# Mutating a minibinder against a PIN family toxin component

The target is a putative toxin-antitoxin system toxin component, PIN family, from Opitutae.

Target sequence: MLIFDTNIWVSYSMIPNSRVATLVDELIEIESYAMSEMSFSELNDVMMRPKFNKYFSYEKRKSVLNKIAAKAKWFTPTETIHDCRDPKDNKFLELAAASRADFLITGDDDLLVLHPFRQTHILTLSAFAEQHLSK

Starting binder: NEEEDDDDDLELFLFLLKEVLELLDEYEETGDEEFLRQAEKEFNAIEFIFGDDGIFGDYPEEYRDIIDKFEKAKQ

Backbone model:
Amino acid sequence: MLIFDTNIWVSYSMIPNSRVATLVDELIEIESYAMSEMSFSELNDVMMRPKFNKYFSYEKRKSVLNKIAAKAKWFTPTETIHDCRDPKDNKFLELAAASRADFLITGDDDLLVLHPFRQTHILTLSAFAEQHLSK
Amino acid sequence: NEEEDDDDDLELFLFLLKEVLELLDEYEETGDEEFLRQAEKEFNAIEFIFGDDGIFGDYPEEYRDIIDKFEKAKQ
């Protein structure tokens, strides 16, 4: 069970031929990923910002969001977590607790410094790929 | 809220620049030109998305490092 932070999902969505997009595509083919209403709401808010209208049509952005939502395993966190310096990022720790995720994949140093969070390993996408994706 | 959007855009922008730097580092370590090509492609996409905002001026270190690495690769 994986958790990706919002910037990874946005990068995956906006730059489809990037290294991030390639790695995420490979990972979601072989692993499940968790979402909560709060994490998806943040993703939707960022993806639907008007400044991105000139790069991505509304329809294309909704299509990507729908695909992410349709494949996700949904959880409703019941714990309140305060460990992160940036309070808005505690939702990923709350999701990790609710989902019992094996990995929280993020580029955010405020989350990375909290590794490990219970049974959840917190690492970058590049570190995850190096350690867990061998071809 | 445009002010919150600017802060989140900066976080996304920095995330994307770090990915380009990682690709350029892989190129420098391996000599594999596919990493350079991919870095160029991703950097062009970032410039297209953010180029009108003046955001490159806010973080000259990462931007300068990328430009320096591209210039070195062309020599």
């Amino acid at each position: 069970m994986l958790i990706f932070d919002t910037n990874i999902w946005v990068s995956y969505s906006m730059i489809p031929n990037s290294r991030v997009a390639t790695l995420v595509d490979e990972l979601i083919e072989i692993e499940s990923y968790a979402m909560s209403e709060m994490s998806f709401s943040e993703l939707n808010d960022v993806m639907m910002r008007p400044k991105f209208n000139k790069y991505f049509s509304y329809e294309k952005r909704k299509s990507v969001l729908n695909k992410i939502a349709a494949k996700a395993k949904w959880f409703t966190p019941t714990e309140t977590i305060h460990d992160c310096r940036d309070p808005k990022d505690n939702k990923f720790l709350e999701l990790a607790a609710a989902s019992r995720a094996d990995f929280l994949i993020t580029g955010d140093d405020d989350l990375l410094v909290l590794h490990p969070f219970r049974q959840t390993h917190i690492l970058t996408l590049s570190a995850f790929a190096e350690q867990h994706l061998s071809k | 809220n445009e002010e919150e959007d600017d802060d989140d855009d900066l976080e996304l922008f920095l995330f994307l620049l770090k990915e380009v730097l990682e690709l350029l580092d892989e190129y420098e370590e391996t000599g594999d030109e596919e990493f350079l090509r991919q870095a160029e492609k991703e950097f062009n996409a970032i410039e297209f998305i953010f180029g009108d905002d003046g955001i490159f001026g806010d973080y000259p270190e990462e931007y300068r490092d990328i430009i320096d690495k591209f210039e070195k690769a062309k020599q």

All structures and binding effects here are predicted by computation, not measured in a laboratory.

## E19Y/F50W

Carrying E19Y/F50W, the modelled complex appears far less stable than that of the starting design, our current lead. Binder E19 forms a salt bridge with target R19 and rests against V20, while binder F50 only grazes target Y55. Tyrosine cannot keep that charge pairing, a plausible cost, but the mutant has no reliable pose to inspect.

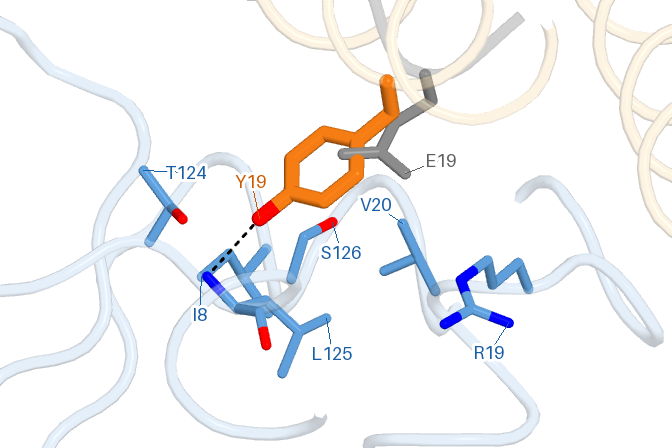
E19Y near target R19 and V20, with the old side chain gray, the new one orange and target residues blue. The close-ups each come from a single predicted structure, whose polar contacts are dashed; a bond that most other predictions lack is treated as absent in the text.

## K41L/F48Y/I49L

Predicted affinity for K41L/F48Y/I49L is about level with the current lead. Binder L41 adds target S18 to its N17 contact, and Y48 hydrogen-bonds to the target's K54 backbone. L49 keeps target F52 and Y55 but loses I15, and hydrogen bonds to Y55, N17 and S126 disappear. Gains and losses may cancel, and the lead stays.

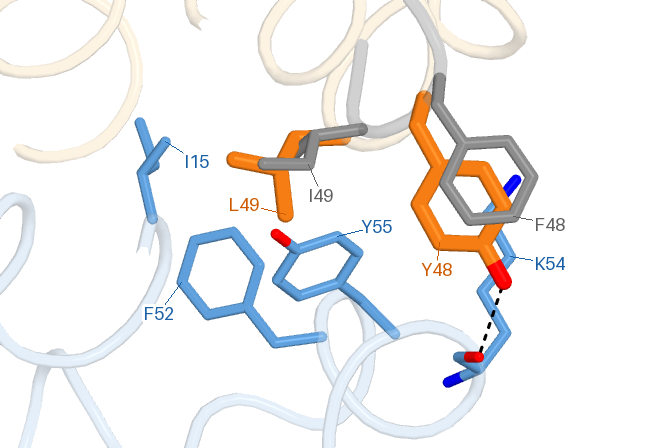
I49L and F48Y beside target I15, F52, K54 and Y55.

## D8E/L12Y/L23M/E26R

D8E/L12Y/L23M/E26R is predicted to be a much worse binder. In the lead, D8 pairs with target R49, L12 touches target V10, and L23 and, faintly, E26 meet target R19. Tyrosine may crowd position 12 and arginine may repel R19, though the mutant's placement is too uncertain to tell.

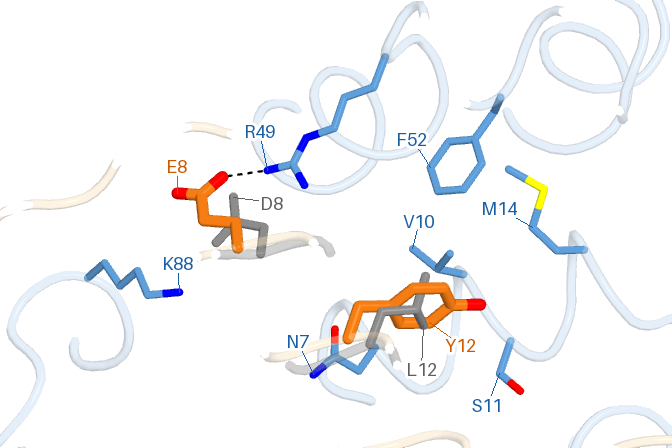
L12Y and D8E near target V10, R49 and F52.

## E4Q/D5R/F15I

With E4Q/D5R/F15I, predicted stability falls sharply and no convincing pose emerges. Binder E4 has no lasting contact, but D5 forms a salt bridge with target R49, which arginine would oppose. Binder F15 nestles among target N7, I8, S11, V20 and G107, a space that isoleucine may fill poorly.

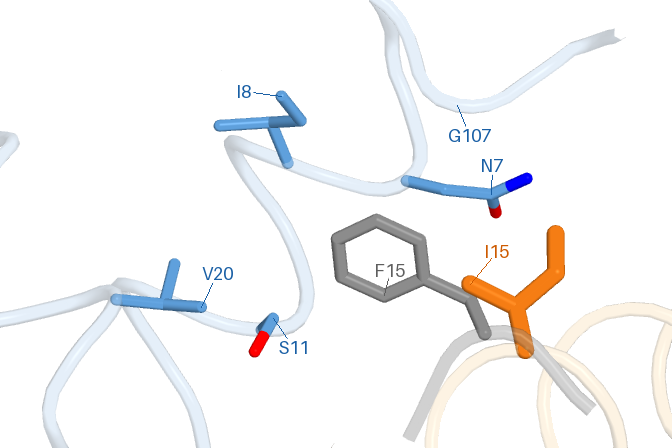
F15I among target N7, I8, S11, V20 and G107.

## L23F/K41Y/F48L

Computed affinity declines with L23F/K41Y/F48L. The original side chains lie against target R19, N17 and Y55, respectively. Leucine gives up an aromatic ring beside Y55, which may matter, but the new contacts cannot be assigned reliably.

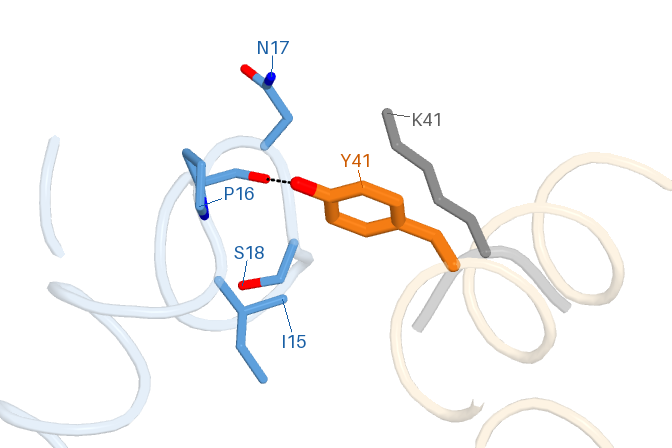
K41Y beside target I15, P16, N17 and S18.

## D8N/F15G/F48L/I49V

D8N/F15G/F48L/I49V is expected to bind far more weakly, and its position on the target is unresolved. The mutations remove the charge facing target R49, delete the binder's F15 ring and shrink the side chains against target Y55. Lost packing is a likely contributor, and glycine also tends to destabilize helices.

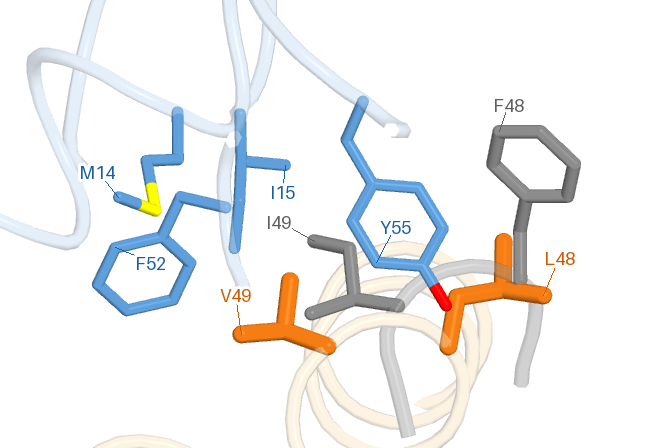
I49V and F48L near target I15, F52 and Y55.

## F15V/E19D/E42K/F48W

The complex carrying F15V/E19D/E42K/F48W is modelled as far less stable, with no dependable pose. Valine shrinks binder position 15, and aspartate shortens the reach toward target R19. Binder E42, which hydrogen-bonds to that arginine's backbone, turns positive, while tryptophan adds bulk beside target Y55. Any of these could contribute.

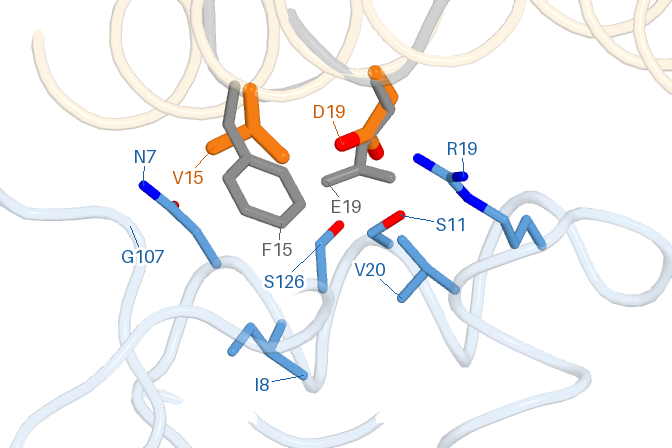
F15V and E19D, overlaid on the earlier design's pose, near target I8, S11, R19 and V20.

## D9Y/K41I/I49M

D9Y/K41I/I49M lowers predicted affinity. Binder D9 forms salt bridges with target R49 and K51, which tyrosine cannot replace. That loss may outweigh any change where binder 41 meets target N17 or binder 49 meets target I15, F52 and Y55, although the mutant's pose is uncertain.

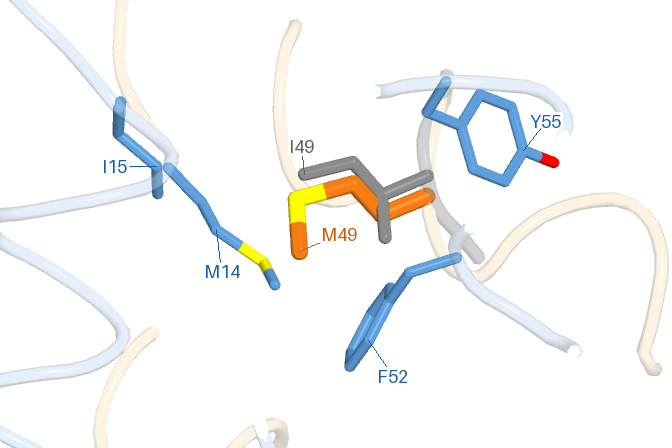
I49M beside target M14, I15, F52 and Y55.

## F35Y/Q38F/K41I

F35Y/Q38F/K41I is predicted to be a better binder and becomes the current lead. Binder position 38 trades a hydrogen bond to the target's N17 backbone for packing against S18 and R19. I41 shifts from target N17 to S18, and Y35 just reaches R19. An aromatic face suits arginine's flat, charged end, so better coverage of this patch may explain the shared gain.

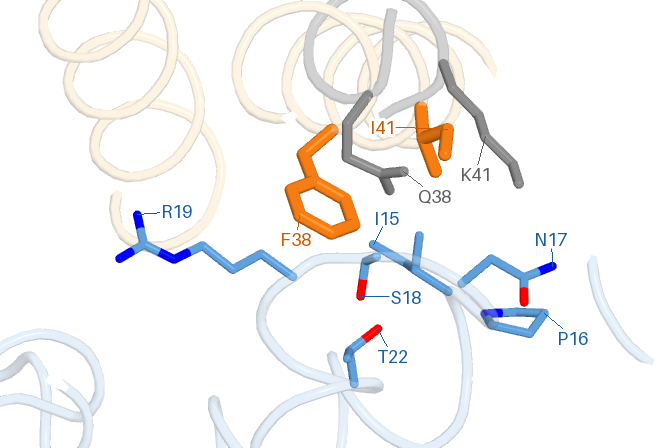
Q38F and K41I beside target N17, S18 and R19.

## F13M/L23D/I49M

Carrying F13M/L23D/I49M, the modelled complex appears about as stable as the current lead's. Binder D23 gains a salt bridge to target R19, M49 adds target I15, and position 13 stays off the interface. However, binder L12, F15 and F50 lose contact with target F52, V20 and K51, respectively, perhaps offsetting those gains. The lead is unchanged.

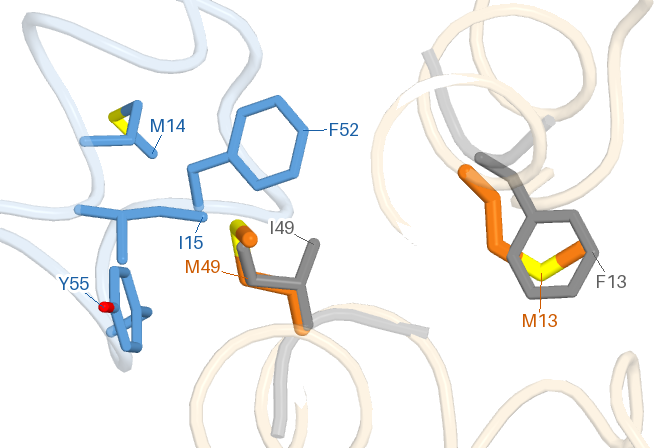
I49M and F13M, shown with target I15, F52 and Y55.

## D9P/L12M/A45Y/F48W

Predicted affinity drops steeply with D9P/L12M/A45Y/F48W, and the binder finds no clear placement. Proline removes the salt bridges to target R49 and K51 and can distort a helix. Tyrosine may not fit where little A45 meets target I15. The other mutations reshape the side chains facing target N7, V10 and F52, and K54 and Y55.

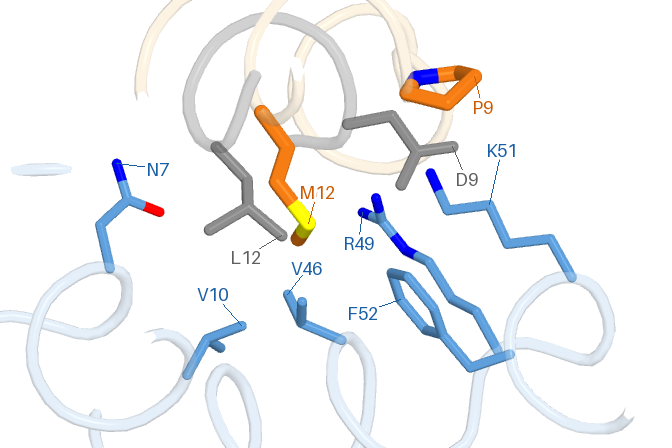
L12M and D9P near target V10, R49, K51 and F52.

## D8E/D9S/K18D

D8E/D9S/K18D is expected to be a far poorer binder. In the lead, D8 pairs with target R49 and K88, D9 with R49 and K51, and K18 with target D109. Lengthening the first, neutralizing the second and reversing the third probably upsets this charge matching, though no trustworthy pose confirms it.

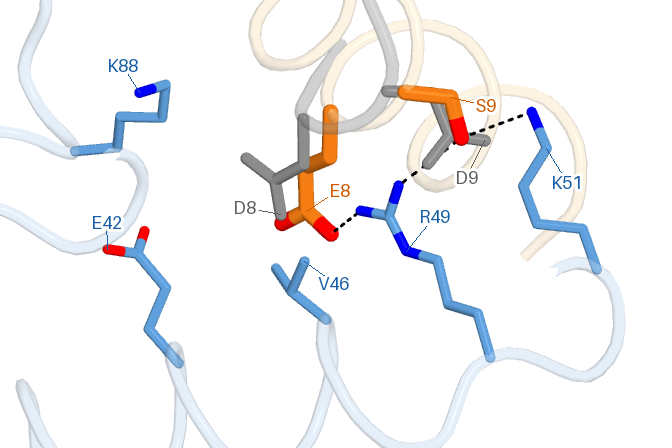
D8E and D9S near target R49, K51 and K88.

## D9N/Y35D/R37E

With D9N/Y35D/R37E, the predicted complex is much less stable and its arrangement unclear. Binder Y35 and R37 only brush target R19 and N17. Asparagine keeps roughly the shape of D9 without its charge, so the salt bridges to target R49 and K51 are the natural suspect, though this mutant does not isolate them.

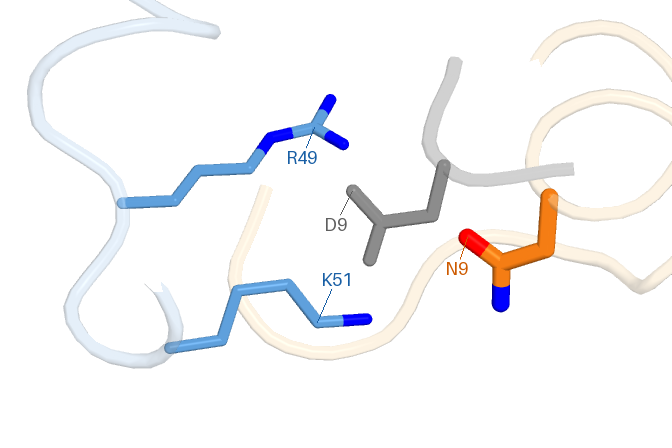
D9N, overlaid on the earlier design's pose, beside target R49 and K51.

## D9Y/F48I/I49M/D68E

Computed affinity for D9Y/F48I/I49M/D68E is below the current lead's. Binder Y9 lies against target K51 and F52 but forms no salt bridges. I48 loses target K54, M49 exchanges target Y55 for M14 and I15, and position 68 stays clear of the target. The new packing apparently fails to repay what is lost.

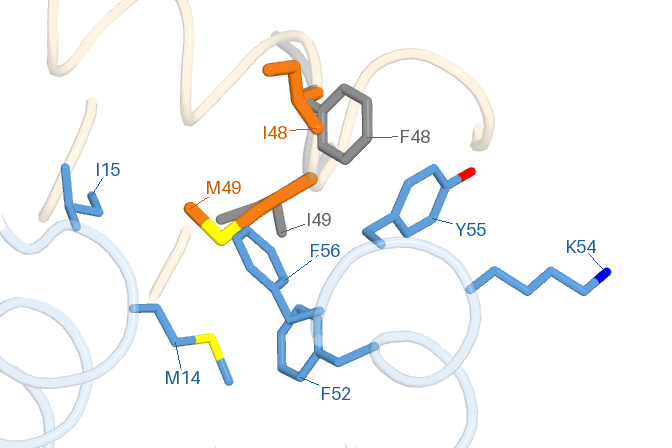
I49M and F48I near target M14, I15, F52, K54 and Y55.

## L16N/L23D/E42V/I49M

L16N/L23D/E42V/I49M is predicted to bind much better and takes over as the current lead. Binder N16 leaves target I15 and hydrogen-bonds to S11, while V42 moves from target S18 to I15. D23 pairs with target R19, and M49 spans target I15, F52 and Y55.

L23D and I49M made no net difference alongside F13M, which points toward L16N, E42V or the combination. Plausibly, the polar serine and nonpolar isoleucine each now have a matching partner.

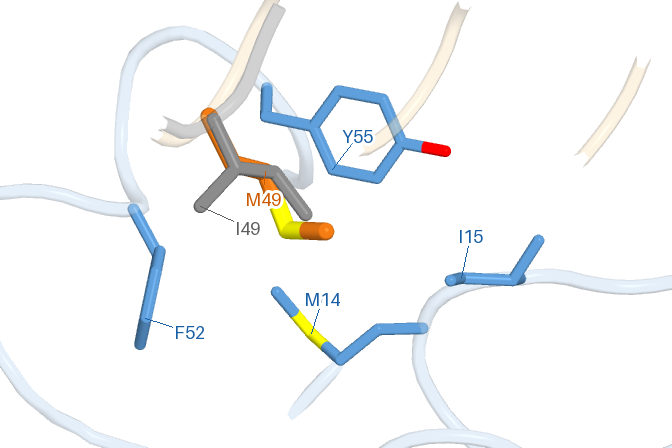
I49M beside target M14, I15, F52 and Y55.

## L12I/F15H/Y35S/F38R

Carrying L12I/F15H/Y35S/F38R, the modelled complex loses much of its stability and has no settled pose. Isoleucine reshapes the side chain against target N7 and V10, and histidine brings polarity toward target I8 and V20. The binder also loses its rings against target R19, and the new arginine may repel it.

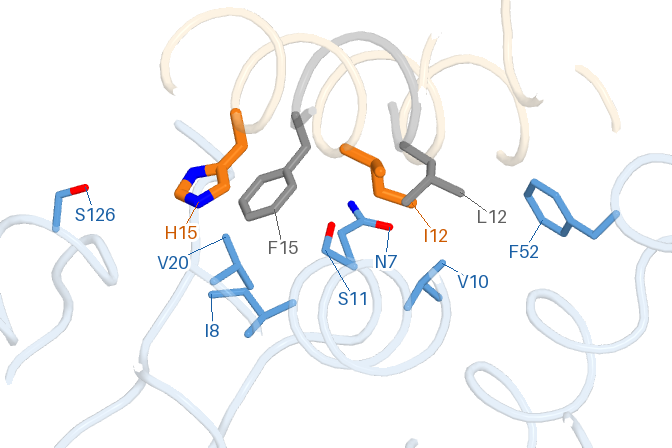
F15H and L12I near target N7, I8, V10, S11 and V20.

## E11S/E19R/R37W/F38V

Predicted affinity is far lower for E11S/E19R/R37W/F38V, whose placement is doubtful. Serine removes the salt bridge to target K88, and arginine puts a like charge beside target R19. Valine probably covers less of target N17, S18 and R19, while binder position 37 had little contact to lose.

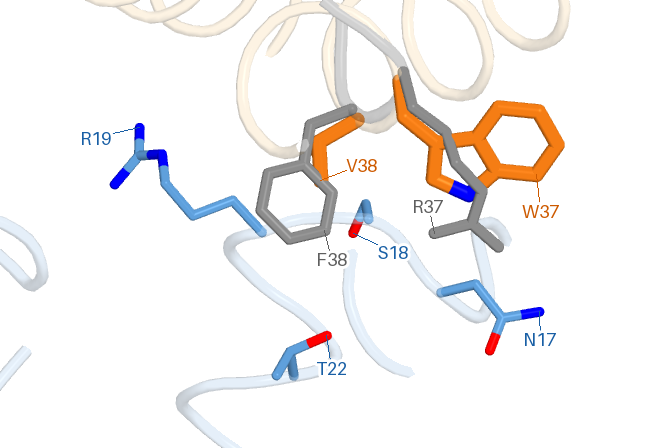
F38V and R37W, overlaid on the earlier design's pose, near target N17, S18 and R19.

## D9E/F38W

D9E/F38W is expected to be a better binder and becomes the current lead. Binder E9 keeps the salt bridge to target R49 and still touches K51, though without a salt bridge. W38 stays against target S18 and R19 and hydrogen-bonds to the N17 backbone, uniting what glutamine and phenylalanine offered separately. Binder E19 also swaps backbone hydrogen bonds for a salt bridge with target R19. Either mutation could supply the gain.

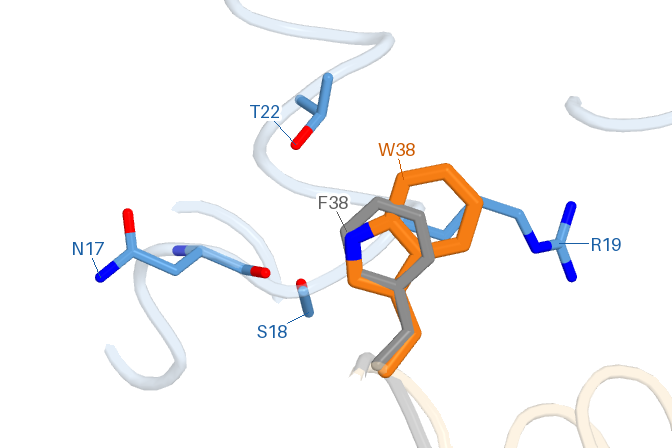
F38W beside target N17, S18, R19 and T22.

## What this target wants from a binder

The best design carries D9E/L16N/L23D/F35Y/Q38W/K41I/E42V/I49M. It has a confidently modelled interface and is predicted to bind far better than the start.

Final binder: NEEEDDDDELELFLFNLKEVLEDLDEYEETGDEEYLRWAEIVFNAIEFMFGDDGIFGDYPEEYRDIIDKFEKAKQ

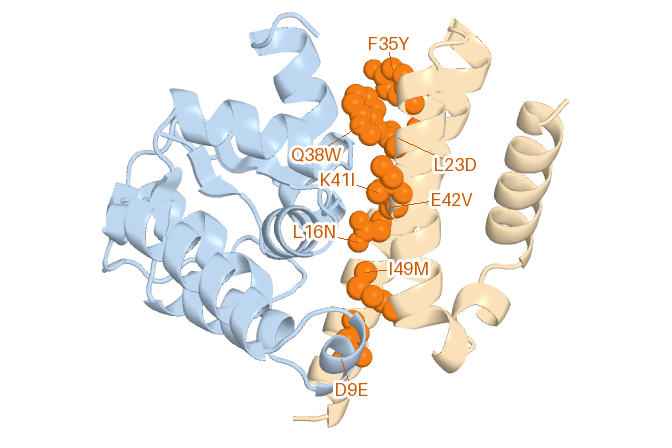
The final complex, with the target pale blue, the binder pale orange and side chains that differ from the start as orange spheres.

Every mutant combines changes, so the preferences of single positions are inferences. On the binder's first helix, the predictions favor acids facing the target's basic residues: D5, D8 and E9 for R49, D8 and E11 for K88, and E19, E22 and D23 for R19. Between these groups they favor L12 against target N7 and V10, F15 against I8 and V20, and a polar N16 for S11.

On the second helix, they favor aromatic rings at binder 35 and 38 against target R19, with tryptophan at 38 also bonding to the N17 backbone. Nonpolar I41 meets target N17, and V42, A45 and M49 cover target I15. Phenylalanine or tyrosine at binder 48 suits target K54 and Y55.

The predictions argue against removing the acid at binder 9, replacing D8, L12, F15 or E19, adding positive charge near target R19 or R49, and giving up the ring at binder 38.